# Editing a minibinder against a TIGR02646 family protein

The target is a TIGR02646 family protein from Faecalibaculum rodentium.

Target sequence: MRSIRKGENPEFWSRFLKKNPGTTYTDLMKTVEGHQVKDSLRKYLMAEQKGLCCYCCRSLTMDRTHIEHLKARSSYPEKSMDYHNMTLSCNSRRTCDIQKQNWYDETLFVSPVAADCEIHFGFYEDGRIYGNDEAAEETILRLNLNDNALVQARKQQYENCLLMAEEMGEEFVLAEYLEENIDGNLPAFADMIAYFYAKGHFNSGLFETDS

Starting binder: DEEKEEMLAFLDAIIDDLAAFFREYGNRMSQRDYDDDDDDDDGDDDDALRELHPLAIALFRFVVRARRALRQ

In silico complex, binder last:
Amino acid sequence: MRSIRKGENPEFWSRFLKKNPGTTYTDLMKTVEGHQVKDSLRKYLMAEQKGLCCYCCRSLTMDRTHIEHLKARSSYPEKSMDYHNMTLSCNSRRTCDIQKQNWYDETLFVSPVAADCEIHFGFYEDGRIYGNDEAAEETILRLNLNDNALVQARKQQYENCLLMAEEMGEEFVLAEYLEENIDGNLPAFADMIAYFYAKGHFNSGLFETDS
Amino acid sequence: DEEKEEMLAFLDAIIDDLAAFFREYGNRMSQRDYDDDDDDDDGDDDDALRELHPLAIALFRFVVRARRALRQ
Repeated sequence: MRSIRKGENPEFWSRFLKKNPGTTYTDLMKTVEGHQVKDSLRKYLMAEQKGLCCYCCRSLTMDRTHIEHLKARSSYPEKSMDYHNMTLSCNSRRTCDIQKQNWYDETLFVSPVAADCEIHFGFYEDGRIYGNDEAAEETILRLNLNDNALVQARKQQYENCLLMAEEMGEEFVLAEYLEENIDGNLPAFADMIAYFYAKGHFNSGLFETDS
Repeated sequence: DEEKEEMLAFLDAIIDDLAAFFREYGNRMSQRDYDDDDDDDDGDDDDALRELHPLAIALFRFVVRARRALRQ
């Protein structure tokens, strides 16, 4: 899980709310203006998250995303239009937003908008994610973040990073996998890649140092 | 000499193309809906990518090592 830094409300969102007081999230689907602002919000959240799912860090496409309410709308209707409660999730039927449903816990939910969310998690070389505390372990279970397809996809990405480090050195991994591309996006599982980079797993020493 | 520099630039271009392949491979594998009930045939595209991946690894190793040897 990669920390998302929420800024101030986007101006288009603040303008919509001011023009349409009392509009609920469900009401957005009822008008052309509501659909347009929702699409603008989705694009904004996509860029804010550098193209990654707020939970599993899958690479996102615009047609396969859900606007996530961190505090579920059913239990927190007053947060339903709050930008700071909104992120972008993948639409996986087995993980993340769809698996979470209405679950939220003020103690056990490790929020992707918390500045320290990354310290709660670690990874194994086989692609499994683990929690450093009870909250992280519960969050992993509730989001199903060790789903077999996720584990295999993380493992493959780790092995690709190991290849790059082995042949070109760790600085090549930094440039290719930990920096934004020209579109402002990070590669899939950037949270895991950053974890292993910090642990020194890509320090292979196979590249020239003084040429 | 100029021929050595031209060959190094060519090998660098191949390395860049292979790095782009590995980035796209990782992104595509992350985006696959494993919950596909096998009634769709998008699994054939995944099988092709998975078959190409070992070949891309072998080529990447070869080109990087050829480049390193040429610079010596």

All structures and binding outcomes here are computed predictions, not measurements.

1. D33F may leave the binder about as potent as the running best, the starting design. In the binder's loop, the aspartate only grazes target R64, and the phenylalanine only grazes target R58, so the ring finds little to bury against. Elsewhere, binder R23 trades its salt bridge to target E176 for a hydrogen bond to the target's N185 backbone. The edit is dropped.

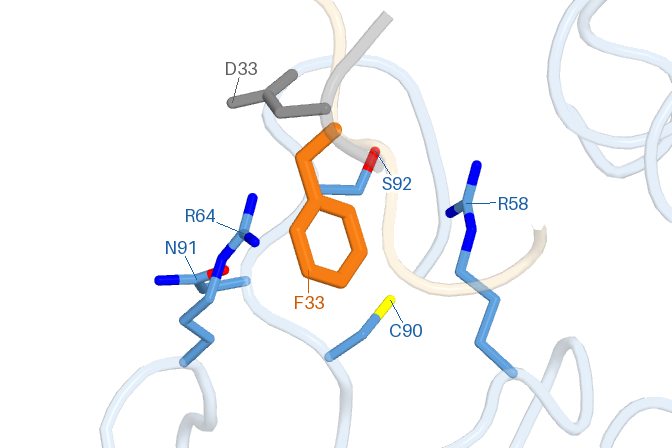
D33F near target R58 and R64, with the old side chain gray, the new one orange and target residues blue. The close-ups each come from a single predicted structure, whose polar contacts are dashed; only those that persist from model to model count as bonds in the text.

2. After Y34Q, R67Y and R71A, the binder is predicted to hold on about as tightly as the running best. Loop residue Y34 rests against target R94 and A149, while glutamine retains only A149. Positions 67 and 71, on the binder's second helix, make no lasting contact before or after. None is kept.

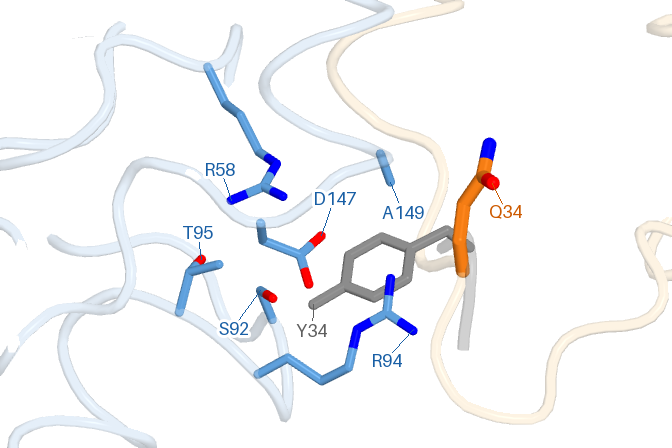
Y34Q beside target R94 and A149.

3. The I57K variant's modelled binding parallels the running best. Lysine lies against target L163 as isoleucine does, presumably using the hydrocarbon part of its side chain. Binder R61 loses its salt bridge to target E166 without evident cost. I57 stays.

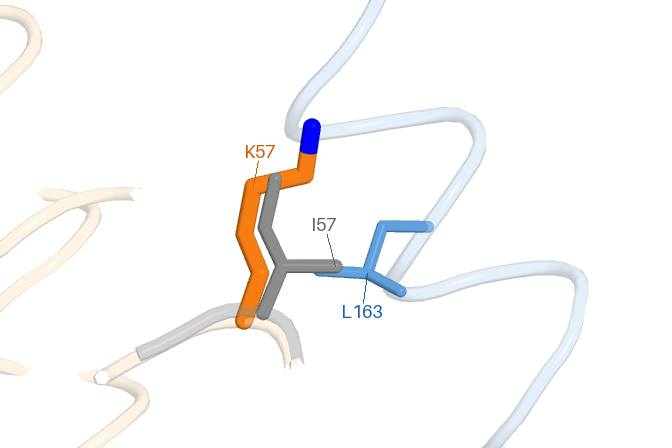
I57K beside target L163.

4. It would seem that Y25H, N27F and Y34E leave predicted affinity far lower. Originally, binder Y25 leans on target Q156, N27 touches target S59 and hydrogen-bonds to the target's A188 backbone, and Y34 meets target R94 and A149. The variant cannot be placed reliably, so its contacts are unknown. Phenylalanine cannot supply asparagine's hydrogen bond, but any of the edits could be responsible. All are discarded.

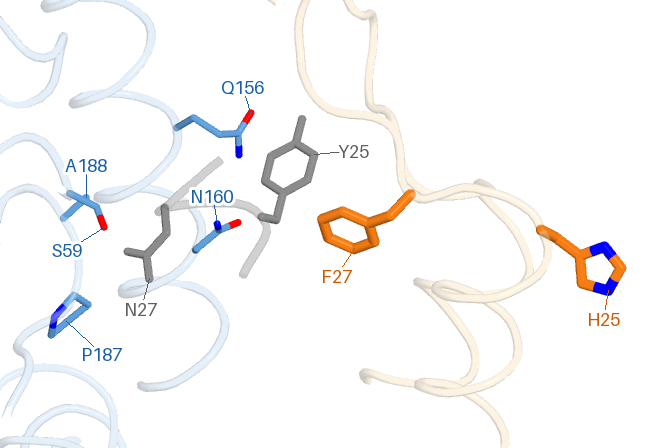
N27F and Y25H overlaid on the earlier design's pose, near target S59, Q156 and A188.

5. The N27H variant shows reduced binding in the prediction. On the binder's first helix, histidine gives up the hydrogen bond to the target's A188 backbone and bonds to target S59 instead, while binder Q31 loses a hydrogen bond to that serine. Asparagine's compact amide probably fits between these target loops better than a ring does. N27 stays.

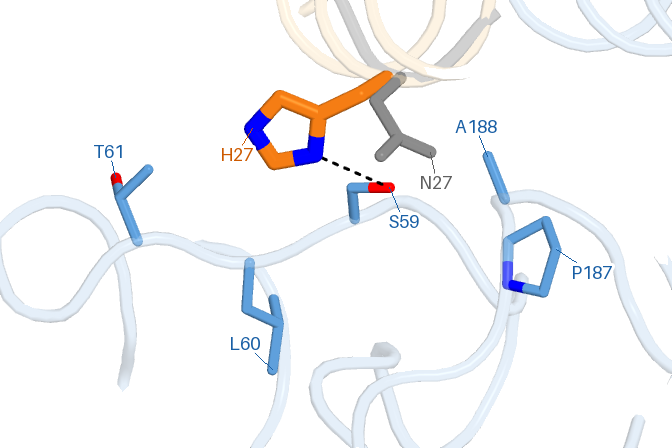
N27H near target S59 and A188.

6. S30L may render the binder far less potent than the running best. Serine nestles against target R58 and F189, hydrogen-bonding to the target's S59 backbone and, through its own backbone, to R58. Leucine loses these bonds and lies against target R58, A149, L150 and A153. The binder shifts, gaining bonds to target Q157 and N160 but breaking those from N27 to target A188 and Q31 to target S59. The site apparently needs something small and polar, and S30 stays.

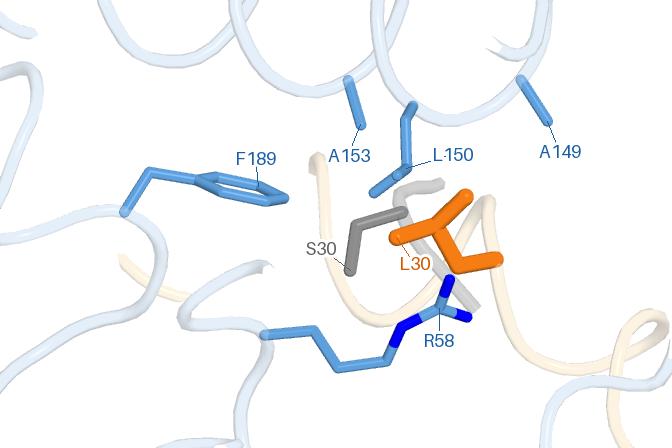
S30L near target R58, A149, A153 and F189, with the old binder overlaid on the new pose.

7. After F60N, the binder is expected to hold on far more loosely than the running best. From the second helix, phenylalanine covers target L163, M164, E167 and M168, a largely hydrophobic patch. With asparagine, no dependable binding arrangement emerges. A short polar side chain probably cannot replace the ring's buried surface, so F60 stays.

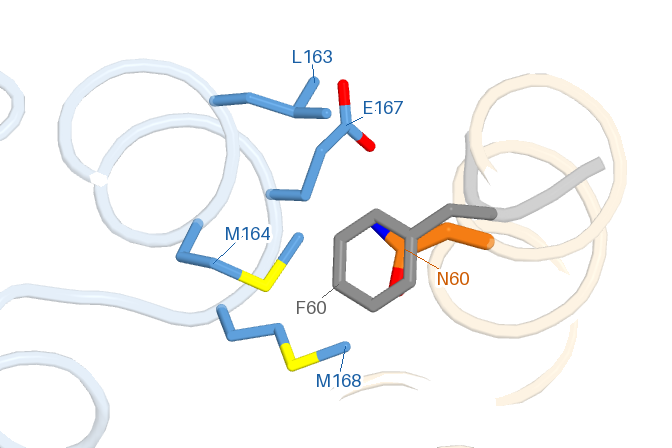
F60N facing target L163, M164, E167 and M168.

8. The V64S variant's predicted binding outperforms the running best. Serine touches target E167 and M168 just as valine does, and the gains appear elsewhere. Binder F60 now reaches target F172, while binder R68 and D35 form salt bridges with target E167 and R94, respectively. The smaller side chain may let the second helix settle more snugly. This variant becomes the running best.

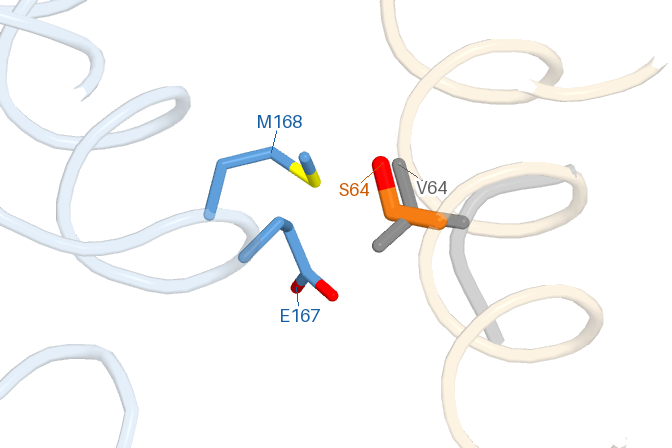
V64S beside target E167 and M168.

9. It would seem that F22I, Y34Q and H53Y leave predicted affinity where it was. On the first helix, isoleucine keeps phenylalanine's contact with target M164 but exchanges L163 for N160. On the second, tyrosine retains histidine's hydrogen bond to target N160 and also bonds to and rests on Q156. Binder Q34 still touches target A149, adding a backbone bond to target R94. Lost contacts from binder A19 to target E176 and binder Q31 to target R64 may offset these gains. The set is not kept.

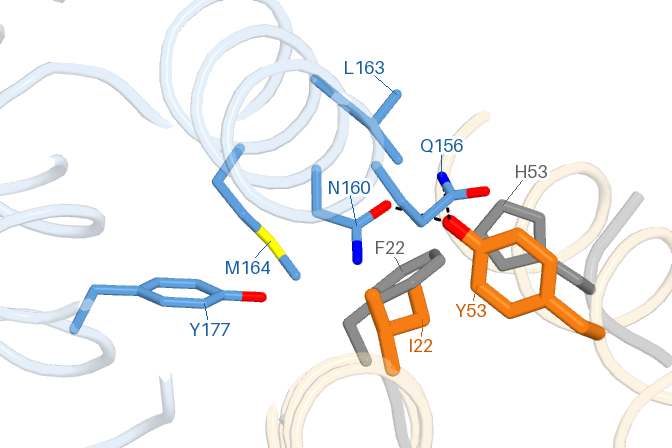
F22I and H53Y near target Q156, N160, L163 and M164.

10. The variant with F22I, H53Y and I57V shows improved computed binding. Binder I22 again meets target N160 and M164, Y53 hydrogen-bonds to and lies against target Q156 and N160, and V57 preserves the contact with target L163. Binder A19 and S64 slip off target E176 and E167, respectively. Compared with step 9, this variant both shortens residue 57 and retains Y34, so no single edit earns the credit. All three are carried into the new running best.

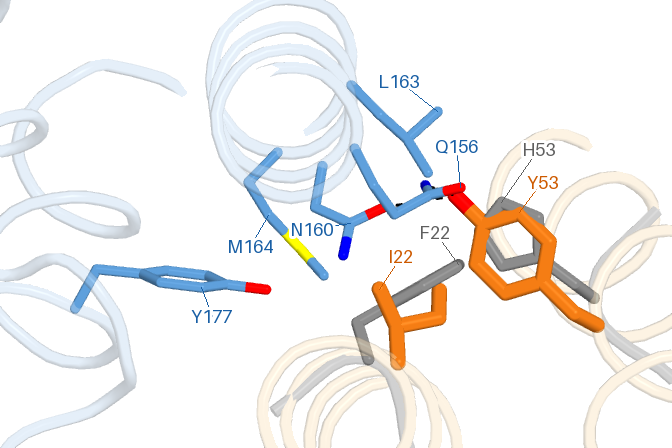
F22I and H53Y with target Q156, N160, L163 and M164.

11. Y25R, N27H and M29W may render the binder far less potent than the running best. Arginine abandons tyrosine's contact with target Q156, and tryptophan makes no stable contact where methionine brushes target A153. Histidine leaves target S59 and loses the A188 hydrogen bond, lying against target A153, Q156, Q157, A188 and F189 instead. Binder S30 and Q31 also lose contacts. Step 5 implicates N27H, though the other edits may deepen the loss. None is kept.

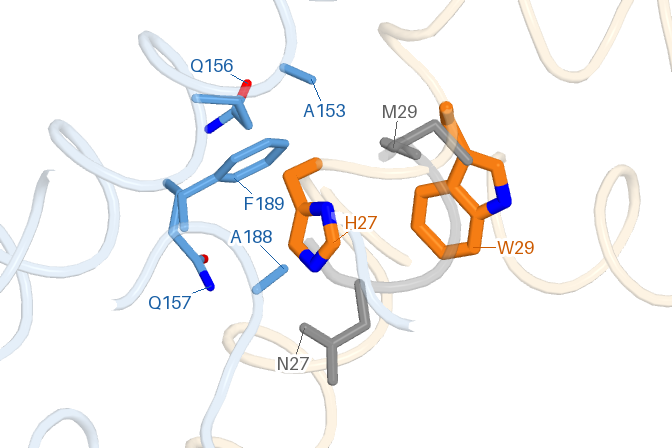
N27H and M29W near target A153, Q156, Q157, A188 and F189, with the old binder overlaid on the new pose.

12. After Q31R, the binder is modelled as holding on about as tightly as the running best. Arginine still touches and hydrogen-bonds to target S59, but loses glutamine's bonds to the S59 backbone and target R64. New contact with target T61 may compensate, suggesting that either long polar side chain serves here. Q31 stays.

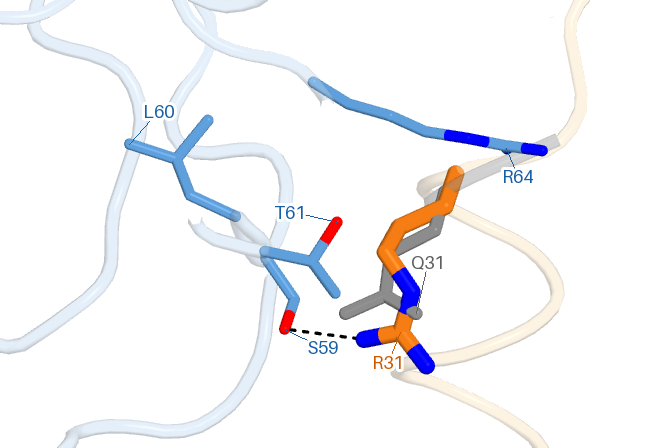
Q31R near target S59, T61 and R64.

13. With Q31R, Y34Q and D35Y, predicted binding parallels the running best. Binder R31 behaves as in step 12. Residue 34 moves from target R94 and A149 to R64 and S92, and residue 35 skims target R64 instead of R94. Binder D33 picks up salt bridges with target R58 and R94. The loop seems to swap one set of contacts for an equivalent one, and the edits are dropped.

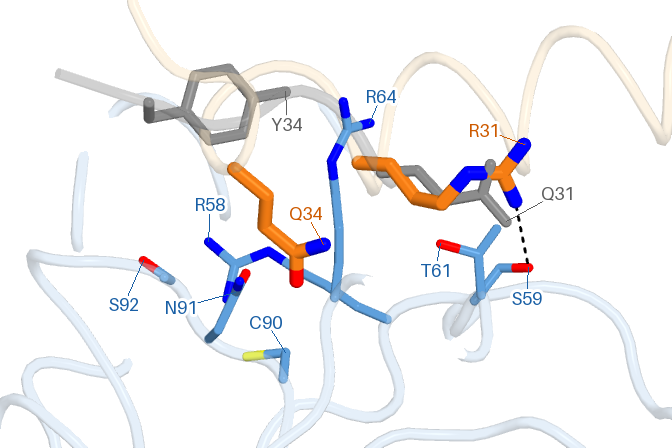
Q31R and Y34Q near target S59, T61, R64 and S92.

14. It would seem that D42R, Y53F and R68V leave computed affinity unchanged. In the loop, arginine presses its positive charge close to target R64, which aspartate only brushes. Lacking a hydroxyl, binder F53 loses the hydrogen bonds to target Q156 and N160 but still rests on Q156. Valine forfeits R68's bonds to target E167, and binder F60 leaves target F172. The contacts do not explain why these losses cost so little. The set is not adopted.

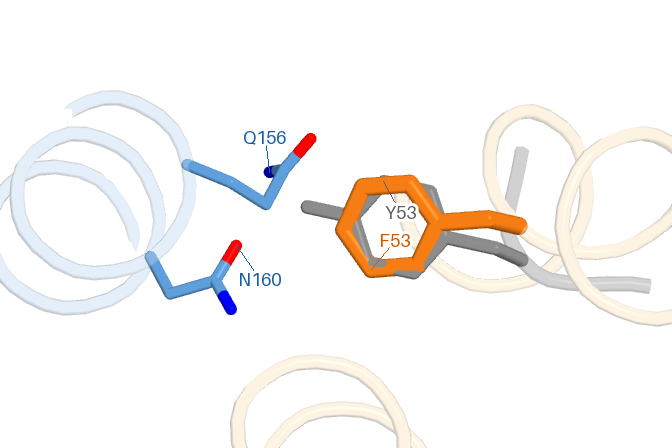
Y53F beside target Q156 and N160.

15. The R67Y variant shows unchanged predicted binding. Neither side chain engages the target consistently from this spot on the second helix, which agrees with step 2. An aromatic ring probably offers little without a surface to cover. R67 stays.

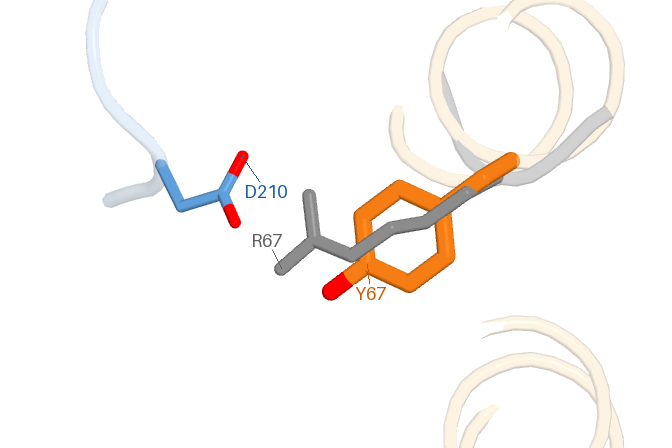
R67Y shown with target D210.

16. Y34I, F60A and R61L may render the binder far less potent than the running best. Beforehand, binder Y34 meets target R94 and A149, F60 spans the patch from target L163 to F172, and R61 lies on target L163 and pairs with target E166 and E167. The variant has no trustworthy placement. Alanine removes the ring and leucine removes the charge. Step 7 makes F60A a likely contributor, although it is not isolated here. All are discarded.

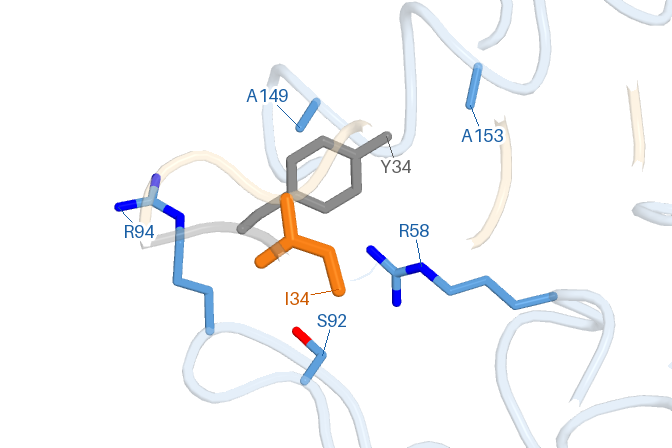
Y34I near target R94 and A149.

17. After Q31R, D33M and Y34T, the binder is expected to hold on about as tightly as the running best. Binder R31 again meets target S59 and T61, while residue 33 skims target R58 and S92 in place of R64. Threonine lets go of target R94 and A149 altogether, suggesting that Y34's contacts are dispensable in this combination. The edits are not kept.

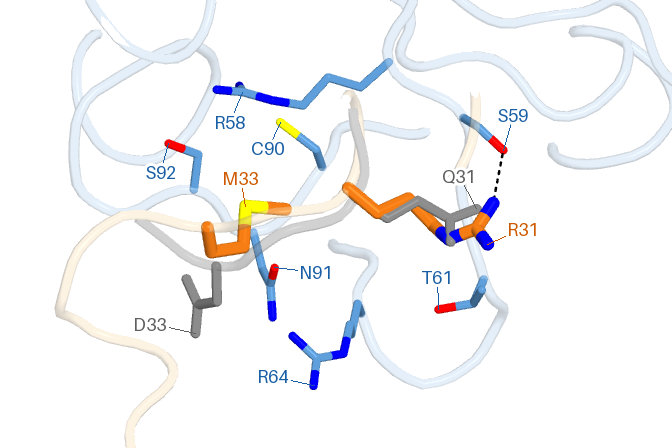
Q31R and D33M near target R58, S59, T61 and S92.

18. The D42V variant's modelled binding parallels the running best. This loop aspartate has only a glancing contact with target R64, and valine has no persistent one, so the negative charge appears to contribute little. D42 stays.

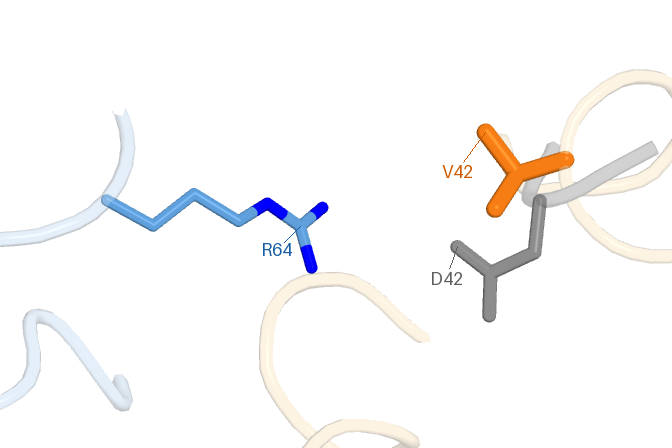
D42V near target R64.

The best design overall comes from step 10. It carries F22I, H53Y, I57V and V64S, has a confidently modelled interface, and is predicted to bind better than the start.

Final binder: DEEKEEMLAFLDAIIDDLAAFIREYGNRMSQRDYDDDDDDDDGDDDDALRELYPLAVALFRFVSRARRALRQ

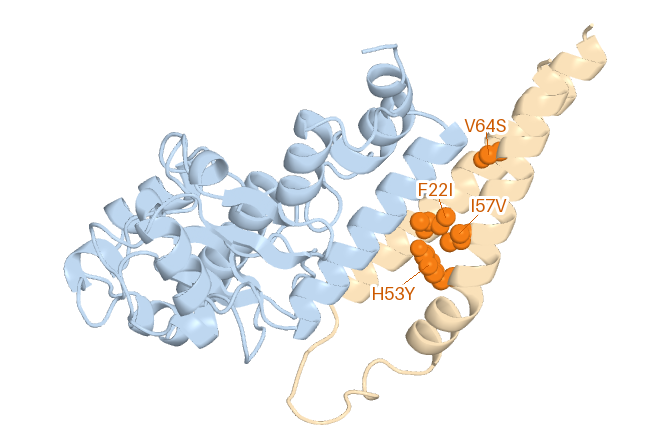
The final complex, with the target pale blue, the binder pale orange and side chains that differ from the start as orange spheres.

The predictions favor a binder that grips two areas of this target. On the helical patch of target L163, M164, M168 and F172, they favor a large hydrophobic side chain, phenylalanine, at binder position 60, flanked by I15, A19 and I22, with small serine at 64. At the target loops bearing R58, S59, A188 and F189, they favor compact hydrogen-bonding residues, asparagine at 27 and serine at 30, with either glutamine or arginine at 31.

Around these, binder Y53 meets target Q156 and N160, and V57 meets target L163, though both are favored only as a set with I22. Binder arginines 23, 61, 65 and 68 complement target E166, E167 and E176, but their individual value is unproven. The predictions warn against shrinking F60, adding bulk at 30 or placing a ring at 27, and show no gain from the edits tried at binder positions 33 to 35, 42, 67 and 71.